Side-chain swaps in a minibinder for a DUF2294 family protein

Our target is a DUF2294 family protein from the Terrabacteria group.

Here is its sequence: MWRYVMPAMVEHQQSEEQSPARELVEAGGGRMPHEPGGSVRTALANAMVGMKKQFYGRGPTAAKAWILDDYVFVAMEGGLTRNEETLLADGKNDLVRSYRLSFQETVGETVTAAVEEILGRRVLTYHSQIVFDPPRTFEIFVLEPEAG

And here is the starting minibinder: MKLVKIYVKAESPKVTLESIERFKKQVEKAVGKPLKMEVKKDEKSKDTFLLVMPKKSIRLMLKAMLGIDPPDKVLLKFAAIFLAFQLDSEIEIE

This is the structural model for those sequences.
Amino acid sequence: MWRYVMPAMVEHQQSEEQSPARELVEAGGGRMPHEPGGSVRTALANAMVGMKKQFYGRGPTAAKAWILDDYVFVAMEGGLTRNEETLLADGKNDLVRSYRLSFQETVGETVTAAVEEILGRRVLTYHSQIVFDPPRTFEIFVLEPEAG
Amino acid sequence: MKLVKIYVKAESPKVTLESIERFKKQVEKAVGKPLKMEVKKDEKSKDTFLLVMPKKSIRLMLKAMLGIDPPDKVLLKFAAIFLAFQLDSEIEIE
């Protein structure tokens, strides 16, 4: 099981507690309001896990998606291949990062098409990143604004 | 006001002042320069740490680590998600 957070929203910086702007972020918590239904976020997370497994032979062990206005943010953990784990144990983080980024650039159209299919919205840009200590992957999609 | 207070509520004993300082070093390496980010323990709770940093440092962090520069309306939400996931912690931003 992986951990996730509800996004925080801050409106002021005076007192530590009485503020309505203070937002708690915790695993398992959902923030109301304006979050899309759980089936859409689950479909996004499942699609990312499946594609990562297809691309690398192993998929993330946990994933969570957020839809924030015109932004989709998917955070994932796990799913490094055995050779990547070996390279990281030898401190070759930049090599693993470069390899992963090159793969994601190569499959970017497939990834964005899947997101567009799930959301019914056009993806304008796609950002993929792996960050270490611990290893985590992040997929960010900027969507075409609605009603604009 | 120019400083954002970020409460890091540890969810593992592996989250320590030292591990958060190592994270700060990772961010500074990615940014390419020292970052205005104060790391300290929260005096009110033994399992809570505090990051105090200007919004500019948050933008530099997200750009360097994730390659994004989101608008103000979602900036802190992205920061909270990233920090929570990377630090294995609950994040609260003031």

All structures and binding effects here are model predictions, and experiments might show something different.

We begin with Lys77Arg, in the binder's third helix, where the lysine rests against target Leu68. With this swap, predicted affinity will probably stay put. Arginine keeps the same contact, presumably because either long side chain can lie along a leucine. The starting design remains the running best.

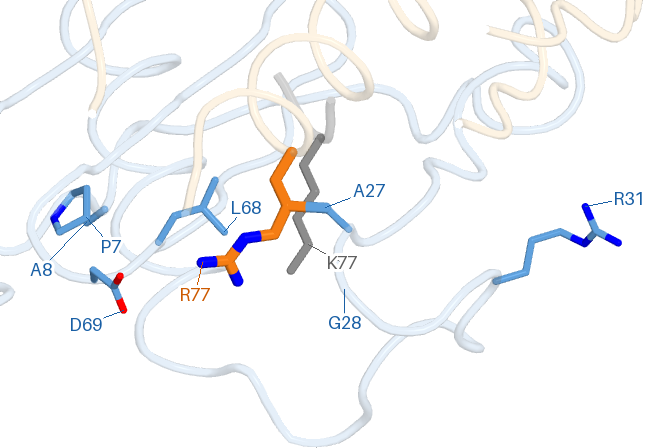
Lys77Arg, with the old side chain in gray, the new one in orange, and target residues including Leu68 and Asp69 in blue. Dashes in these pictures mark polar contacts in a single prediction; some don't hold up in repeat predictions, and the text doesn't count them.

Next come Asp88Trp and Ile91Phe. Loop residue Asp88 forms a salt bridge with target Arg136, while Ile91, in the fourth strand, has no steady contact. The predicted change in binding is a large decrease, so we drop both. Trp88 meets target Pro20, Phe91 finds no partner, and the pose shifts, costing binder Gln26 and Gln86 their hydrogen bonds to the target backbone. The lost salt bridge is a likely cause, though neither swap is tested alone.

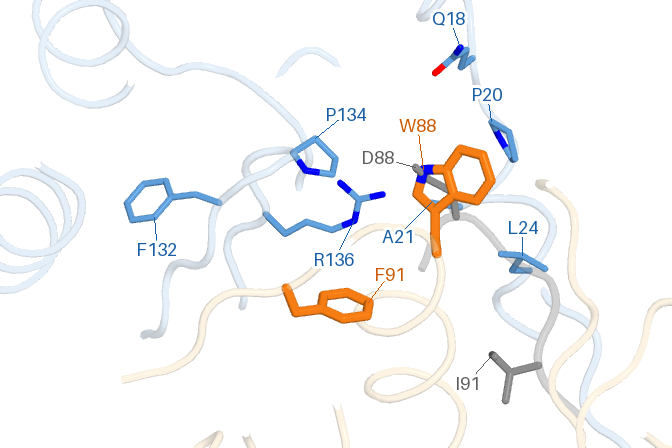
Asp88Trp and Ile91Phe, with target Pro20, Phe132, Pro134 and Arg136.

Now take Leu76Ile and Phe78Glu, both in the third helix. Leu76 has no regular partner, whereas Phe78 nestles among target Leu68, Tyr71, Phe73 and Ile140. Against the running best, this pair is predicted to be weaker and is set aside. Ile76 grazes target Tyr4, and Glu78 retains only Tyr71. A carboxylate probably suits that hydrophobic patch poorly.

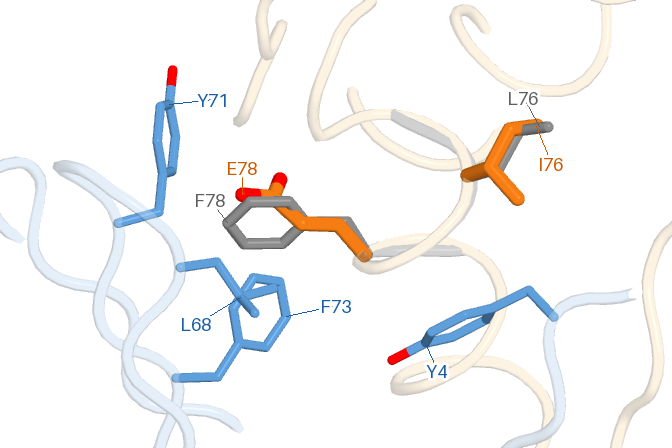
Phe78Glu and Leu76Ile, with target Tyr4, Leu68, Tyr71 and Phe73.

The next step pairs Val74Trp with Gln86Met. Loop residue Val74 touches target Leu68; Gln86, in the third helix, touches target Val131 and hydrogen-bonds to the backbone of Phe132 and Pro134. The variant is expected to bind about as well, and is not kept. Trp74 adds a hydrogen bond to target Asp69, while Met86 trades the glutamine's hydrogen bonds for contact with target Arg136 and Phe138. Gains and losses may cancel.

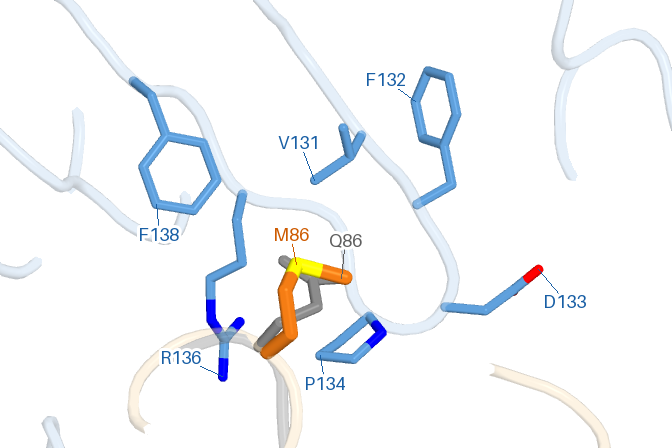
Gln86Met, with target Val131, Phe132, Pro134, Arg136 and Phe138.

What about Lys77Arg with Gln86Arg, replacing the lysine on target Leu68 and that same hydrogen-bonding glutamine? With both in place, the modelled binder plausibly binds worse, so we move on. Arg86 bonds to the target backbone at Phe132 and Asp133, letting go of Pro134, and Arg77 approaches the like charge of target Arg31. Since Lys77Arg alone is neutral, suspicion falls on Arg86 or the combination.

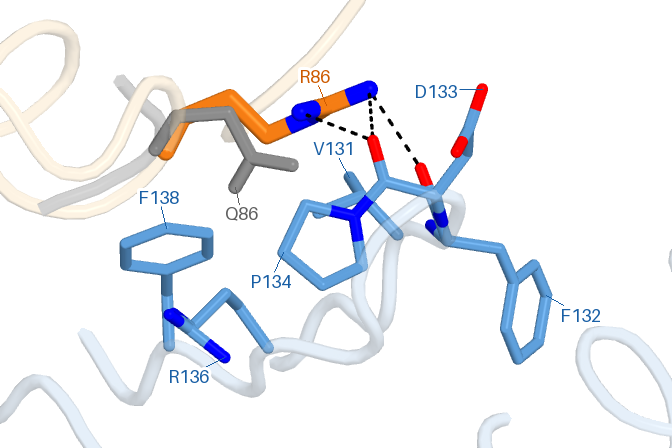
Gln86Arg, with target Val131, Phe132, Asp133 and Pro134.

Glu90Tyr changes a fourth-strand residue with no lasting target contact. Computed affinity will probably hold level, and the glutamate stays. The pose shifts and the tyrosine lies against target Val5, Met6 and Pro7, contacts that bring no evident benefit.

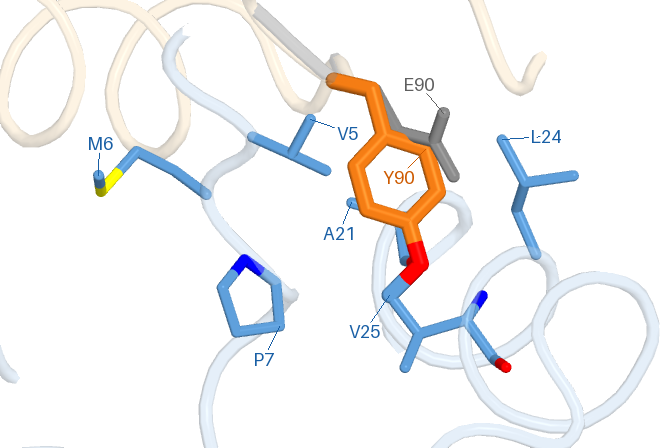
Glu90Tyr, with target Val5, Met6 and Pro7.

Tyr7Phe removes a hydroxyl in the first strand, where the tyrosine has no steady hold on the target. The predicted change in binding is essentially none, so we keep tyrosine. Phenylalanine is equally unengaged, which probably explains it.

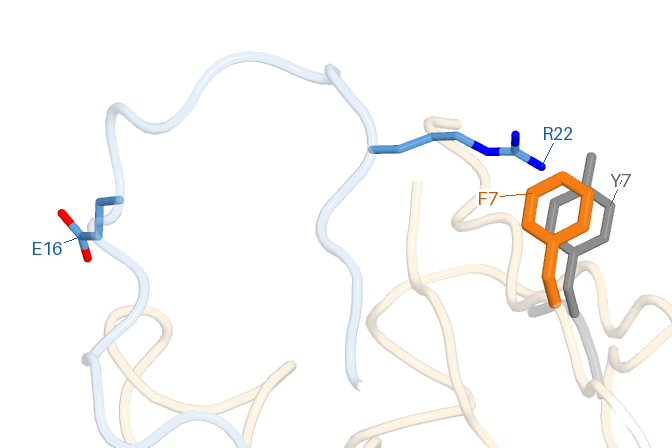
Tyr7Phe, with target Glu16 and Arg22.

Back in the third helix, we have Ala84Val and Phe85Asp. Ala84 has no stable contact; Phe85 lies against target Ala75 and Phe138, and its backbone hydrogen-bonds to Arg136. Compared with the running best, predicted binding is far weaker, and both are discarded. Val84 stays unengaged, Asp85 forms a salt bridge with target Arg136, and other contacts rearrange. The bridge apparently cannot replace hydrophobic packing.

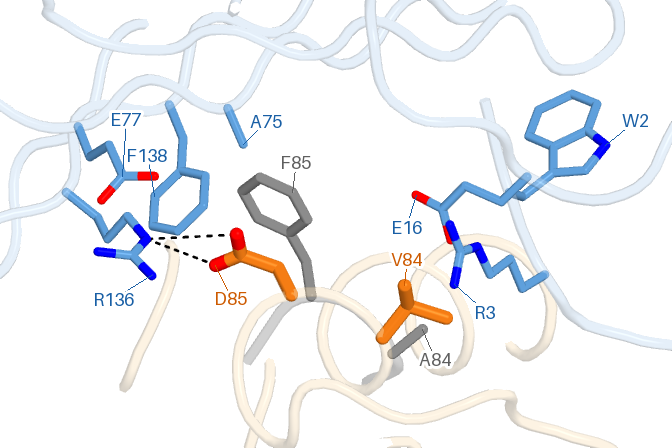
Phe85Asp and Ala84Val, with target Ala75, Glu77, Arg136 and Phe138.

Lys77Ala and Ile93Ala trim the lysine on target Leu68 and a fourth-strand isoleucine with no consistent partner. The variant is predicted to leave the binder just as able to bind, and is not adopted. Ala77 meets target Trp2, which Ala93 only brushes. The lysine's contact seems dispensable.

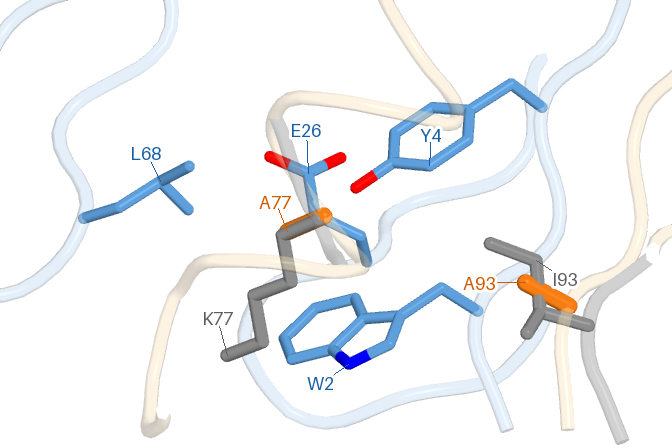
Lys77Ala and Ile93Ala, with target Trp2, Tyr4 and Leu68.

Glu92Gly removes another fourth-strand side chain without a steady contact. With glycine in place, the modelled binder plausibly binds the same, so the running best stands. Gly92 skims target Trp2 and Tyr4, and binder Ile93 gains a backbone hydrogen bond to target Arg3. This end of the target may be too flexible to reward such contacts.

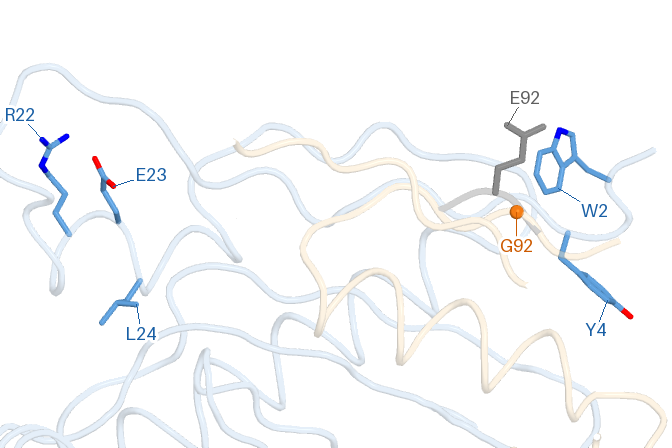
Glu92Gly, with target Trp2 and Tyr4.

Leu76Phe enlarges the third-helix leucine that has no regular target partner. Predicted affinity will probably stay where it is, and leucine remains. The ring only grazes target Trp2, likely too lightly to matter.

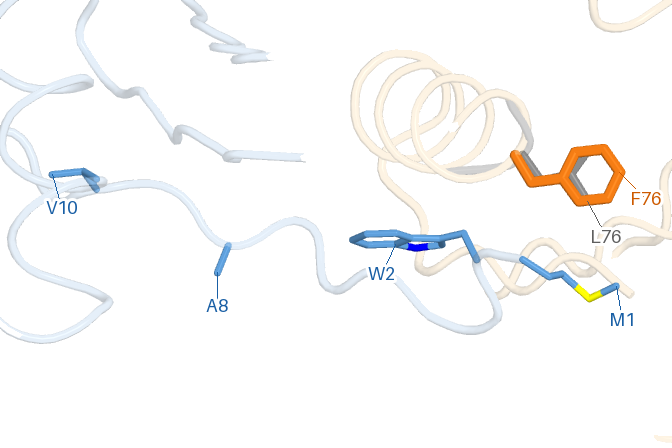
Leu76Phe, with target Met1 and Trp2.

In the same helix, Lys77Gly and Phe82Gln replace the lysine on target Leu68 and a ring seated against target Val131 and Phe138. The computed change in binding is a large decrease, and neither is kept. Gly77 scarcely reaches the target, Gln82 has no steady contact, and binder Gln86 loses its hydrogen bonds to the target backbone. Losing the ring may loosen the interface, and glycine may also weaken the helix.

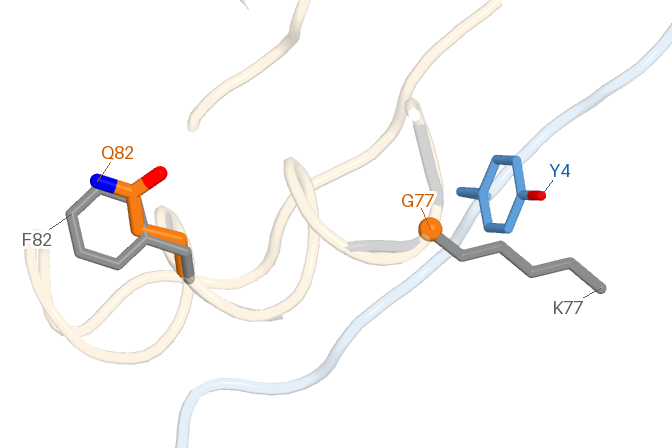
Lys77Gly and Phe82Gln, with target Tyr4.

Now Lys77Ile comes with Phe85Asp, altering the contacts with target Leu68 and with Ala75 and Phe138, respectively. Beside the running best, this variant is predicted to be far weaker, and we drop it. Ile77 touches target Tyr4 and Leu68. Asp85 bridges to target Arg136 and still touches Phe138, but loses Ala75, while binder Gln86 loses its grip. Both pairs containing Asp85 fare badly, which points toward the aspartate.

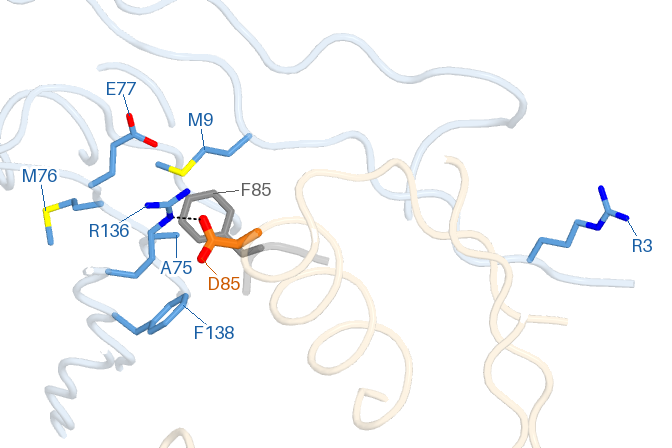
Phe85Asp, with target Ala75, Glu77, Arg136 and Phe138.

Phe85Val, on its own, replaces that same ring beside target Ala75 and Phe138. This swap is predicted to leave the binder far better able to bind, and the variant becomes the running best. Valine keeps both partners and also lies against target Trp2 and Arg136. The site seems to want a hydrophobic side chain, and a compact one may fit more comfortably.

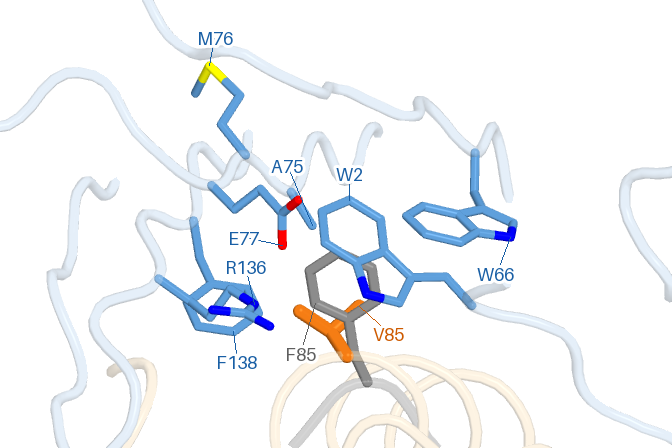
Phe85Val, with target Trp2, Trp66, Ala75, Arg136 and Phe138.

On that background come Leu66Phe and Val74Ile. Leu66, in the second helix, contacts target Phe73, Phe138 and Ile140; Val74 now only brushes target Leu68 and Asp69. With both swaps in place, the modelled binder plausibly binds better, and we carry them forward. Phe66 contacts target Gln129, Phe138 and Ile140, and its backbone hydrogen-bonds to His127. Ile74 settles against target Leu68, Asp69 and Tyr71. The pose shifts, adding salt bridges from binder Arg22 and Lys29 to target Asp133 and Asp94, respectively. Fuller packing and these bridges may both help, but we cannot credit either swap alone.

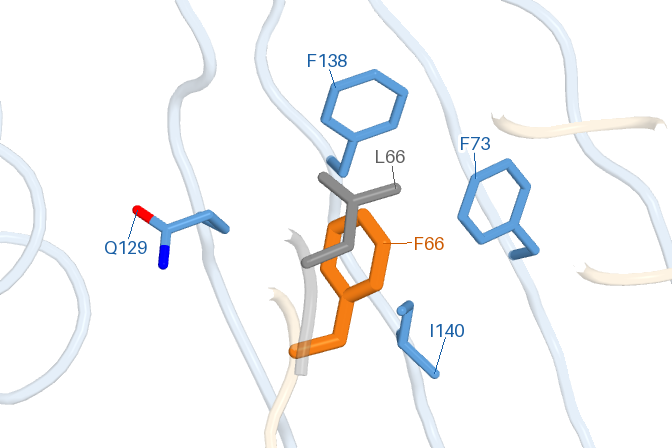
Leu66Phe, with target Phe73, Gln129, Phe138 and Ile140.

The next step is Leu76Met, at a leucine that now leans on target Tyr4. Predicted affinity will probably not move, so leucine stays. The pose shifts, methionine meets target Trp2, and binder Ala80 and Ile81 pick up target Tyr4. It looks like an even exchange.

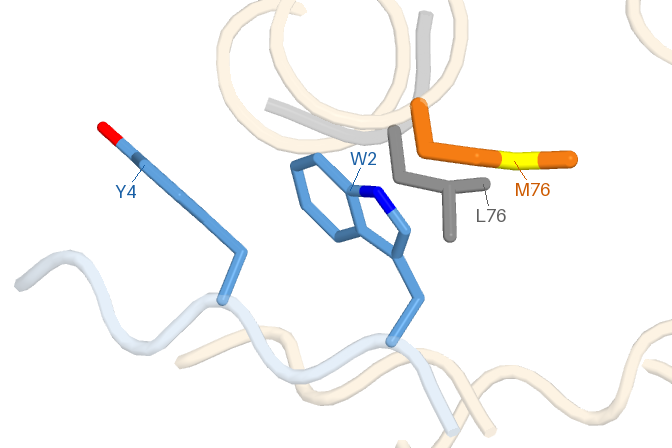
Leu76Met, with target Trp2 and Tyr4.

Ile93Val shortens a fourth-strand residue that also now touches target Tyr4. The computed change in binding is negligible, and we retain isoleucine. The pose shifts and valine makes no lasting contact, suggesting that this interaction contributes little.

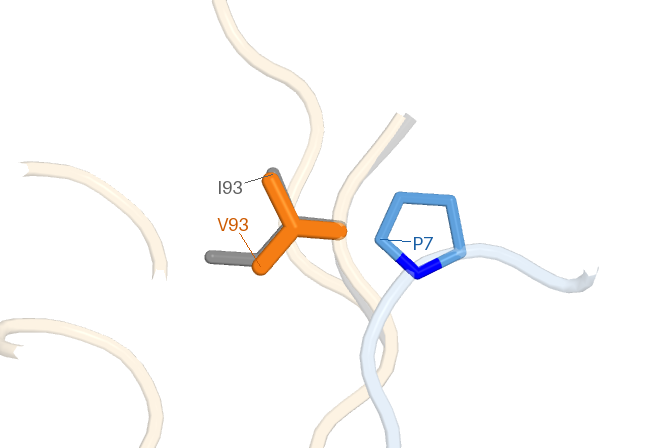
Ile93Val, with target Pro7.

Glu11Thr alters a loop residue that lightly touches target Val10 and His12. Against the running best, predicted binding is equivalent, and the swap is not kept. Threonine has no steady partner, while a shifted pose adds contacts with target Trp2, Tyr4 and Met6. The glutamate's light touch probably matters little.

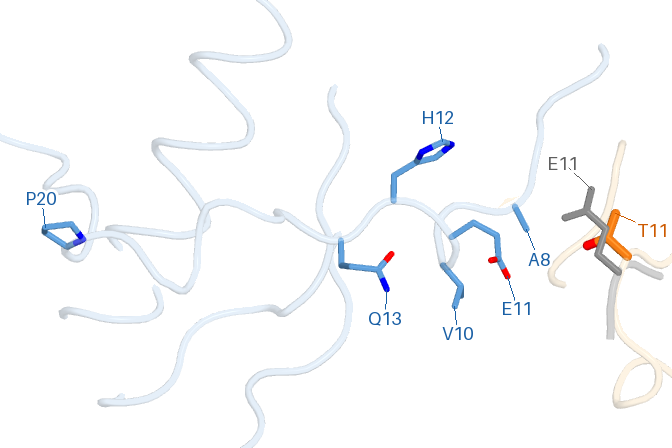
Glu11Thr, with target Val10 and His12.

So the best design overall carries Leu66Phe, Val74Ile and Phe85Val. It is predicted to bind far better than the start, with a confidently modelled interface.

Here is its sequence: MKLVKIYVKAESPKVTLESIERFKKQVEKAVGKPLKMEVKKDEKSKDTFLLVMPKKSIRLMLKAMFGIDPPDKILLKFAAIFLAVQLDSEIEIE

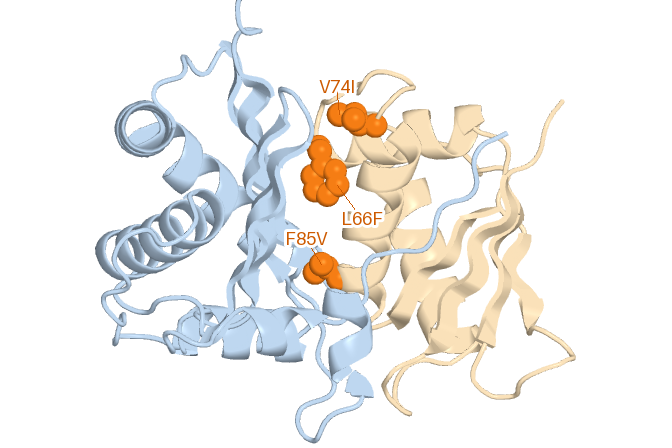
The final complex, with the target in pale blue, the binder in pale orange, and the side chains from Leu66Phe, Val74Ile and Phe85Val as orange spheres.

What, then, does this target want? The predictions favor hydrophobic cover for its strands, around target Leu68, Tyr71, Phe73, Ala75, Phe138 and Ile140. The binder supplies this with aromatic rings at 78 and 82, isoleucine at 81, and a compact valine at 85, the clearest single gain. Phenylalanine at 66 and isoleucine at 74 are favored as a pair.

Around that core, the favored design keeps binder Asp88 paired with target Arg136, and binder Gln26 and Gln86 bonded to the backbone of the target's Phe132 loop, although methionine at 86 is tolerated alongside tryptophan at 74. Binder positions 76, 77, 90, 92 and 93 accept some change, and extra contacts with the target's amino-terminal end generally earn little.

Above all, the predictions argue against aspartate at binder position 85. With less certainty, since each appears in only one paired swap, they also disfavor glutamate at 78, glutamine at 82, arginine at 86 and tryptophan at 88. They favor keeping the core nonpolar, fitting each side chain to its space, and preserving the polar contacts at the rim.